# Reading a minibinder interface on Mediator subunit 18

A tryptophan sits beside a phenylalanine on a helix of our target, Mediator of RNA polymerase II transcription subunit 18 from Coccomyxa. Nearby runs a serine-rich strand. We follow a 74-residue minibinder as a script edits it against this site. Nothing here has been made or tested: structures and outcomes alike are computed.

Target sequence: MECKASGVLDTTKDESALTSLQERLSCISGEHLAPFKQLEILLLGPSYTSNTKGPELRLVQQLKEPDTAQHKKGSSAWKVRHEGMPLRGKGAADLPATVRVVAESSCSGADIIGFWAALGFQRRYSMVKEGFCVSCYLDDHFVHVAVVRVCKEGTGGAAGEQVAPGCWLVEATTAATEGQHAAAAGAIGKLAELLEPLVVLQKQ

Starting binder: MTAEEILKKVGYEIDENGEVVALDPSKEENKNYFVGALSMALKLKKLGLVSEEIVKKAKKLVEENKDEIIEYAK

Predicted structure:
């Protein structure tokens, strides 16, 4: 399971707001913020009944990954993700973060899009998220925070035109098992308190 | 060679729950994309999101590309 909350930082009227958020995150985490650049491709799979939409898949690639001995020369590291529906009902509505079941597979290779296309998955759109990230250890959970601009995919996978110039998306995520998802969502709630009034994190 | 035999040759197996499991934990993060995509297709089938026909196609693609999968594992 994965817990998530997000907010928007608008810097069009106050460019110092980004610096203030970065300083706050550095204080909370005790770490320097790291560069973050990620390509995301949305695929839509075939419906296997005539009355349902097919599954959405997200192909995710980090564009500035550190070198590791695990990656073959000339290949790219990818994650294939499916994000389930938000948990609903008793106990979920009061959580400060959205909780979803996530299916994920990590792999490497040159033509992952071609594989999924051969299975009938169609590319819908792509985006590049570019900015900064850090992990914050809060209440026995690692909360990953990304502060990003969303761009259209440019030439050769580079960042293209910004979707909302001057706006930064702040995404807080943490992983948890089903029995621990409420506590993990609570850790995101703690982060949200620490970031006010700089940014308001809300569940989606 | 079947998809199952190819997986085993390169350090994976499909367990009793229908999931691809690495025989060596270090291989879990460094799967060839044919293996990784088959793993995901099996997860999606278990979730009721794709048909068995999609899994059969994924296995066929693994079988058709065995030489690349084996080379990647070296």
């Amino acid at each position: 399971m994965e817990c998530k909350a997000s907010g928007v930082l608008d810097t069009t009227k106050d460019e110092s707001a980004l610096t203030s958020l970065q300083e706050r995150l550095s204080c909370i985490s005790g770490e320097h913020l790291a560069p973050f650049k990620q390509l995301e491709i949305l695929l839509l799979g075939p419906s296997y009944t005539s009355n349902t939409k097919g599954p959405e898949l997200r192909l995710v690639q980090q564009l500035k990954e550190p070198d590791t001995a695990q990656h073959k020369k000339g290949s790219s590291a990818w994650k294939v993700r499916h994000e389930g529906m938000p948990l609903r009902g008793k106990g979920a509505a009061d959580l400060p973060a959205t909780v979803r079941v996530v299916a994920e597979s990590s792999c490497s290779g040159a033509d992952i899009i071609g594989f999924w296309a051969a299975l009938g998955f169609q590319r819908r759109y792509s985006m590049v998220k570019e900015g900064f990230c850090v992990s914050c250890y809060l209440d026995d959970h690692f909360v990953h925070v990304a502060v990003v601009r969303v761009c259209k995919e440019g030439t050769g996978g580079a960042a293209g035109e910004q979707v909302a110039p001057g706006c930064w998306l702040v995404e807080a995520t943490t992983a948890a098992t089903e029995g621990q998802h409420a506590a993990a969502a609570g850790a995101i709630g703690k982060l949200a308190e620490l970031l006010e009034p700089l940014v308001v994190l809300q569940k989606q | 060679m079947t998809a199952e035999e190819i997986l085993k040759k390169v350090g994976y197996e499909i367990d009793e729950n229908g999931e691809v499991v690495a025989l060596d934990p270090s291989k879990e993060e460094n799967k060839n994309y044919f293996v990784g995509a088959l793993s995901m297709a099996l997860k999606l089938k278990k979730l009721g999101l794709v048909s068995e026909e999609i899994v059969k196609k994924a296995k066929k693609l693994v079988e058709e590309n065995k030489d690349e999968i084996i080379e990647y594992a070296k």

Each candidate is built from, and compared with, the best design so far, called the reference. Edited residues always belong to the binder, and residues numbered above 74 always belong to the target.

## 1. Positions 39, 49 and 72

Problem: Which label fits asparagine in place of Ser39, methionine in place of Leu49 and glutamine in place of Tyr72: beneficial, detrimental or neutral?

Solution: Strongly detrimental, by prediction. Asn39 gains a hydrogen bond to Ser105, and Met49 keeps leucine's contacts with the target's Pro55 and His82. Gln72 loses tyrosine's hydrogen bond to Ser108, but the edits cannot be judged separately.

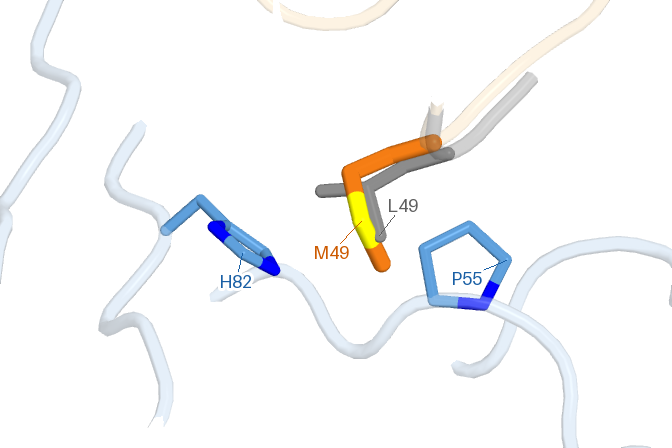
Methionine in place of Leu49 by the target's Pro55 and His82, with the old side chain gray, the new one orange and target residues blue. Here and below, any dashes link polar atoms that lie close in one sampled model; the discussion ignores those that don't recur across predictions.

## 2. Positions 33 and 57

Problem: Are glutamate in place of Tyr33 and leucine in place of Lys57 neutral for binding?

Solution: No, they are predicted to be detrimental. Glu33 hydrogen-bonds to the backbone of Ala110 but gives up tyrosine's broad contact, including Ile112 and Phe115. A charge may suit those greasy neighbors poorly, although Leu57 does settle against Leu119.

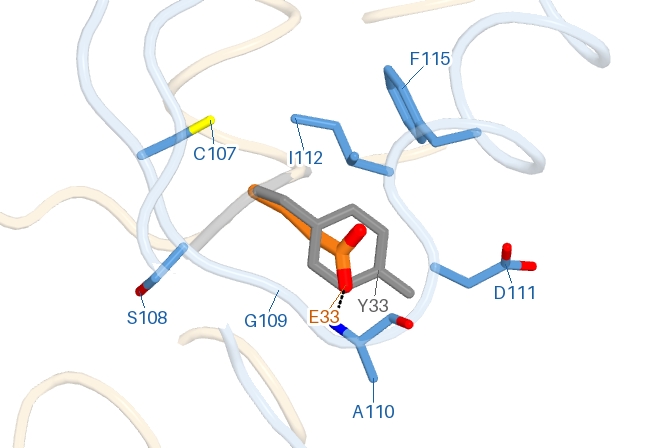
Glutamate in place of Tyr33, near target residues Ala110, Ile112 and Phe115.

## 3. Positions 33 and 49

Problem: Will methionine in place of Tyr33 and valine in place of Leu49 let the binder engage more strongly?

Solution: Yes, more strongly in the model, and this becomes the reference. Met33, on the binder's third helix, touches less than tyrosine but keeps Gly109, Ile112 and the backbone hydrogen bond with Ser108. Val49, in the following loop, retains the target's Pro55 and His82. The contacts alone don't explain the gain.

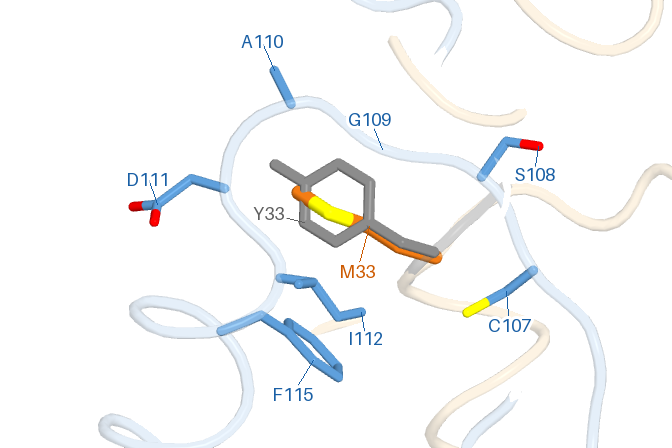
Methionine in place of Tyr33, beside the target's Ser108, Gly109 and Ile112.

## 4. Positions 31 and 49

Problem: Do leucine in place of Lys31 and alanine in place of Val49 improve the fit?

Solution: No, predicted binding worsens. Leu31 adds a backbone hydrogen bond with Ser106, while Ala49 only grazes the target's Pro55 and His82. Alanine may be too short to cover those rings.

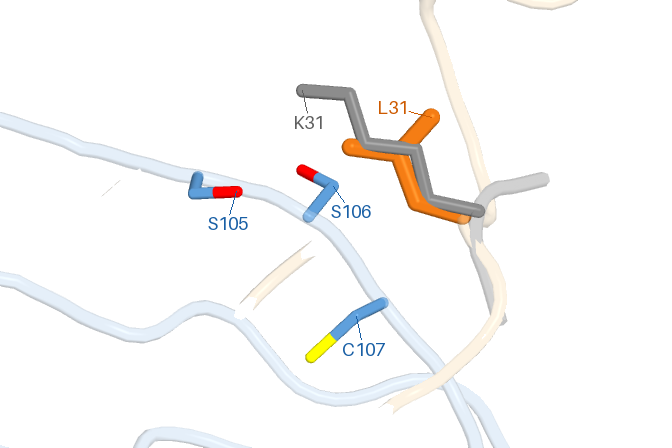
Leucine in place of Lys31, along target residues Ser105 to Cys107.

## 5. Positions 28 and 32

Problem: Are isoleucine in place of Glu28 and aspartate in place of Asn32 beneficial, detrimental or neutral?

Solution: Detrimental, as computed. Both positions merely skim the target's strand, before and after. Elsewhere, the binder's Lys31 gains a hydrogen bond to the Ser106 backbone and its Lys43 loses one to the Glu104 backbone, leaving no clear cause.

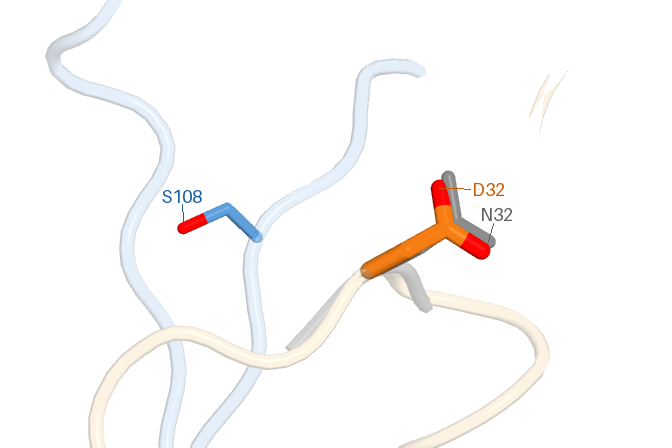
Aspartate in place of Asn32, near the target's Ser108.

## 6. Positions 34, 36 and 50

Problem: Do aspartate in place of Phe34, alanine in place of Gly36 and alanine in place of Val50 leave binding unchanged?

Solution: No, predicted binding is far weaker. Asp34 puts a charge against Phe115, Ala36 touches Cys107 but loses glycine's backbone hydrogen bond to Ser105, and Ala50 has no lasting contact. The binder's Met40 also loses Arg81, His82 and Ser105. Perhaps the added methyl at 36 crowds the strand.

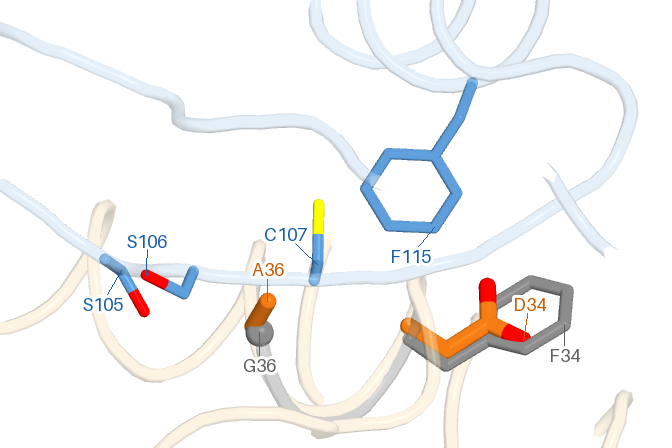
Alanine in place of Gly36 and aspartate in place of Phe34, with the target's Ser105, Cys107 and Phe115.

## 7. Position 49

Problem: Will leucine in place of Val49 strengthen the hold?

Solution: No, the modelled hold is weaker. Both side chains meet the target's Pro55 and His82, so the contacts offer no explanation. This single edit does show that valine is preferred here, possibly for its compact shape.

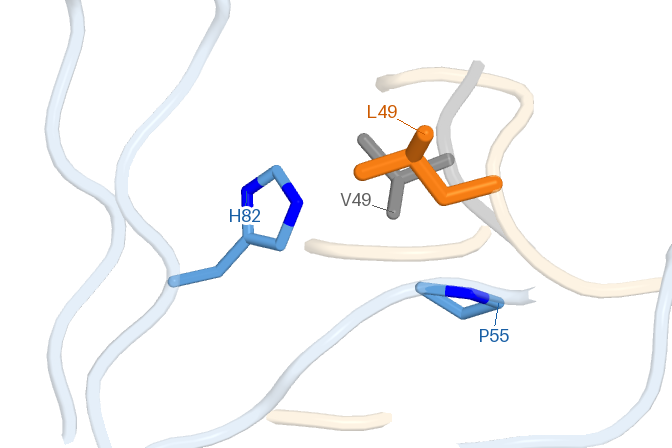
Leucine in place of Val49, against the target's Pro55 and His82.

## 8. Position 33

Problem: Does tyrosine in place of Met33 improve complementarity?

Solution: No, predicted binding worsens sharply. Tyrosine regains Cys107, Asp111 and Phe115, yet methionine is favored in this setting. Touching more of the target does not guarantee a better design.

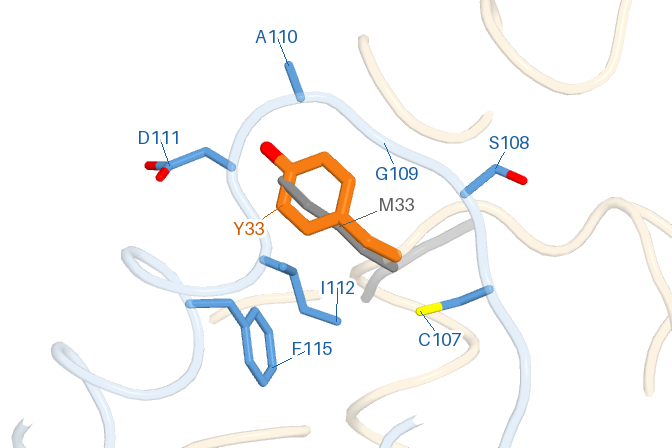
Tyrosine in place of Met33, beside target residues Cys107 to Ile112 and Phe115.

## 9. Positions 33, 35 and 49

Problem: How would you label tyrosine in place of Met33, isoleucine in place of Val35 and leucine in place of Val49?

Solution: Strongly detrimental, by prediction. The model cannot place this binder reliably, so there are no new contacts to read. Val35 had no stable target contact, and the other two edits have each lost alone.

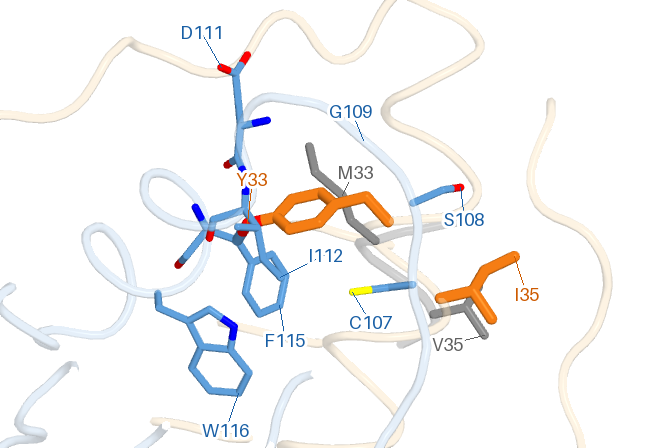
Tyrosine in place of Met33 and isoleucine in place of Val35, with the target's Ser108, Phe115 and Trp116.

## 10. Position 58

Problem: Is isoleucine in place of Ala58 a neutral change?

Solution: No, it is predicted to be beneficial, giving a new reference with Met33, Val49 and Ile58. Both side chains reach from the binder's fourth helix to Leu119, which the larger isoleucine may cover better. The contacts don't establish that, and the binder's Met40, Leu44 and Leu61 each lose some packing.

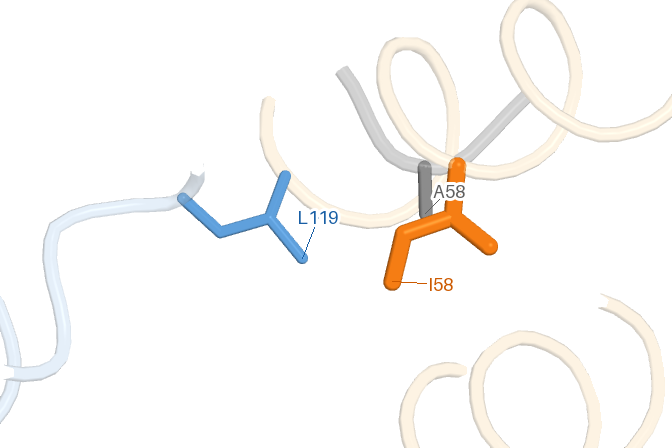
Isoleucine in place of Ala58, facing the target's Leu119.

## 11. Positions 31, 49 and 50

Problem: Will leucine in place of Lys31, phenylalanine in place of Val49 and isoleucine in place of Val50 tighten binding?

Solution: No, binding is expected to be much weaker. Leu31 keeps the backbone hydrogen bonds and leans on Ser106, while Ile50 stays peripheral. Phe49 holds His82 but loses the target's Pro55, hinting that a ring fits poorly here.

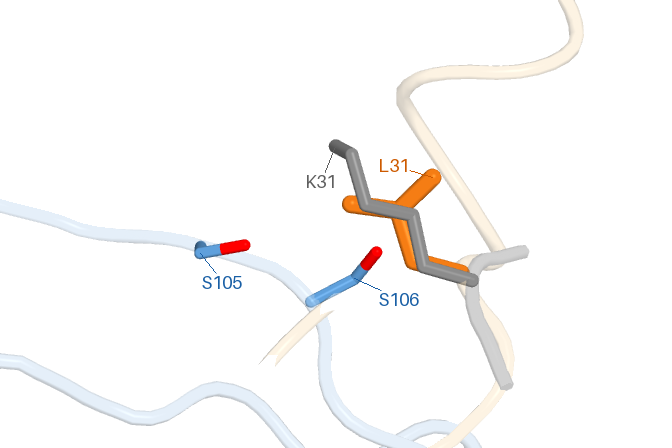
Leucine in place of Lys31, beside the target's Ser105 and Ser106.

## 12. Position 33

Problem: With Ile58 present, does tyrosine in place of Met33 improve the interface?

Solution: No, computed binding is far worse. Methionine already reaches Cys107 and Phe115 in this reference, so tyrosine adds only contact with Ser108 and Asp111. Farther off, the binder's Ser51 slips from the target's Tyr48, though the cause of so large a drop is unclear.

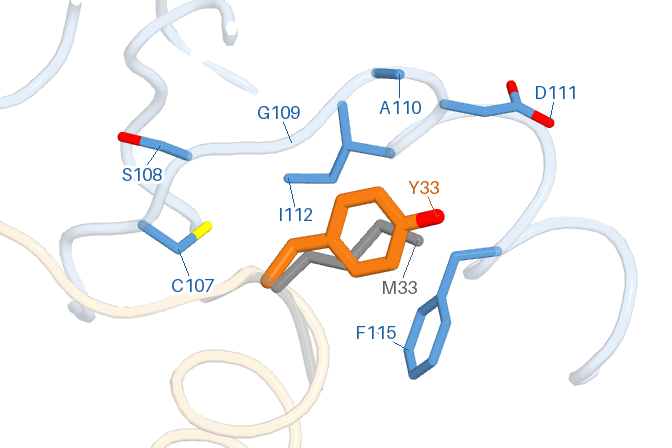
Tyrosine in place of Met33, with the target's Ser108, Asp111 and Phe115.

## 13. Positions 33, 37 and 58

Problem: Are tyrosine in place of Met33, serine in place of Ala37 and alanine in place of Ile58 beneficial, detrimental or neutral?

Solution: Beneficial in the prediction, and all three carry forward. Ser37 keeps alanine's contacts with Phe115 and Trp116 and adds a hydrogen bond to Trp116. Tyr33 spreads along the strand again, Ala58 trades Leu119 for Phe115, and the binder's Met40 and Leu44 regain Trp116.

This design differs from candidate 8 only by Ser37, so serine earns the credit for that turnaround. Its small hydroxyl probably satisfies the tryptophan's ring NH without crowding it.

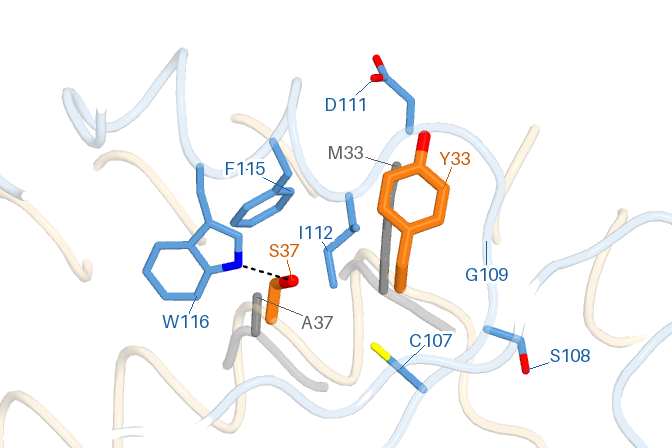
Tyrosine in place of Met33 and serine in place of Ala37, with the target's Ile112, Phe115 and Trp116.

## 14. Positions 49, 54 and 58

Problem: Are asparagine in place of Val49, leucine in place of Ile54 and tryptophan in place of Ala58 neutral together?

Solution: No, the predicted loss is large. Leu54 extends from Leu119 to the target's Tyr48 and Phe121, and Trp58 still meets Phe115. Polar Asn49, however, only brushes the target's Pro55 and His82, and the binder's Tyr33 and Met40 lose some packing. Either polarity at 49 or bulk at 58 could contribute.

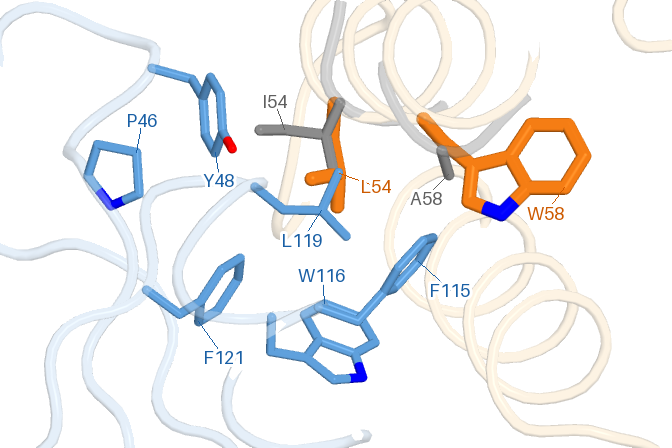
Leucine in place of Ile54 and tryptophan in place of Ala58, near the target's Tyr48, Phe115, Leu119 and Phe121.

## 15. Position 34

Problem: Will tyrosine in place of Phe34 make the binder engage more strongly?

Solution: No, about as strongly in the model, so Phe34 stays. Either ring rests against Phe115, and the hydroxyl finds no new target partner.

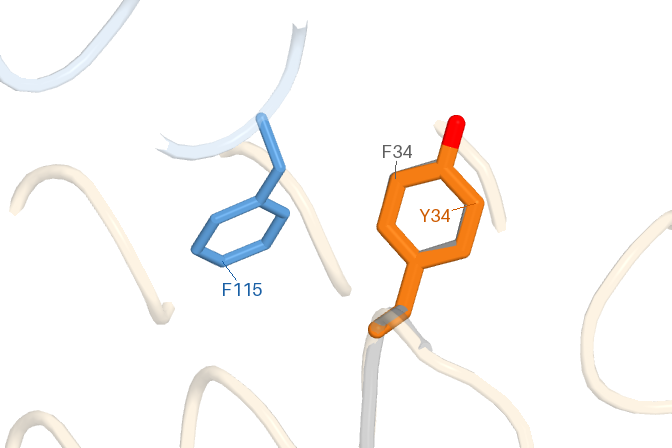
Tyrosine in place of Phe34, against the target's Phe115.

## 16. Positions 50 and 58

Problem: Do alanine in place of Val50 and arginine in place of Ala58 improve the fit?

Solution: No, predicted binding is far worse, and the binder's placement becomes uncertain. Val50 made only glancing contact, whereas Ala58 lay against Phe115. A long, charged side chain may be awkward there, but neither edit is isolated.

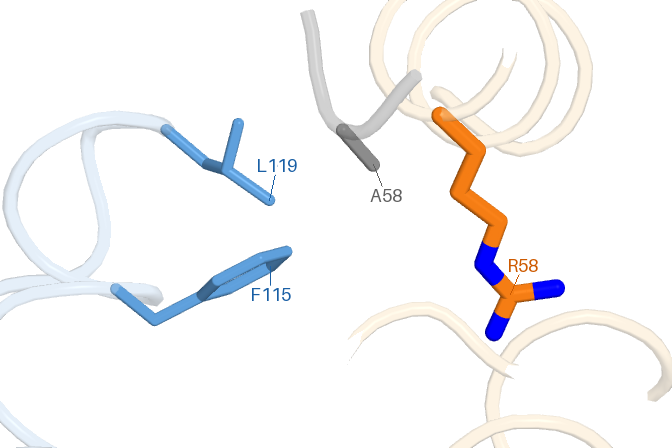
Arginine in place of Ala58, laid onto the earlier design's pose near the target's Phe115 and Leu119.

## 17. Position 72

Problem: Is histidine in place of Tyr72 beneficial, detrimental or neutral?

Solution: Neutral, as computed, and the reference stands. Tyr72, near the binder's end, now only skims the target. Histidine makes a hydrogen bond to Ser108, which may be too exposed to add much.

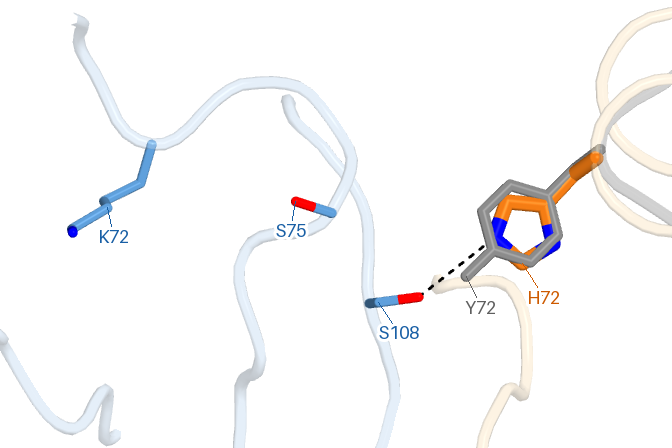
Histidine in place of Tyr72, near the target's Lys72, Ser75 and Ser108.

## What the target wants

The best design is candidate 13, with a confidently modelled interface and far better predicted binding than the start. Its only net edits are serine in place of Ala37 and valine in place of Leu49.

Final binder: MTAEEILKKVGYEIDENGEVVALDPSKEENKNYFVGSLSMALKLKKLGVVSEEIVKKAKKLVEENKDEIIEYAK

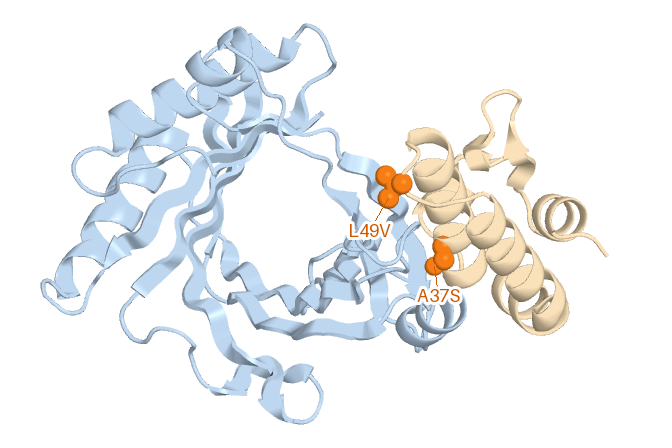
The final complex, with the target pale blue, the binder pale orange and side chains that differ from the start as orange spheres.

The predictions favor a mostly hydrophobic face with one well-placed hydroxyl: binder Ser37, hydrogen-bonded to Trp116. Binder Met40 and Leu44 surround that tryptophan, while Lys31, Tyr33 and Gly36 anchor the target's strand through backbone hydrogen bonds. With alanine at 37, position 33 does better as methionine, and tyrosine wins only alongside Ser37.

They also favor compact valine at binder position 49, an aromatic ring at 34, and nonpolar side chains at 54, 58 and 61 over Phe115 and Leu119. Avoid leucine at 49. Be wary, too, of charge at 33, 34 or 58, tryptophan at 58 and replacing Gly36, although those warnings come only from combined edits.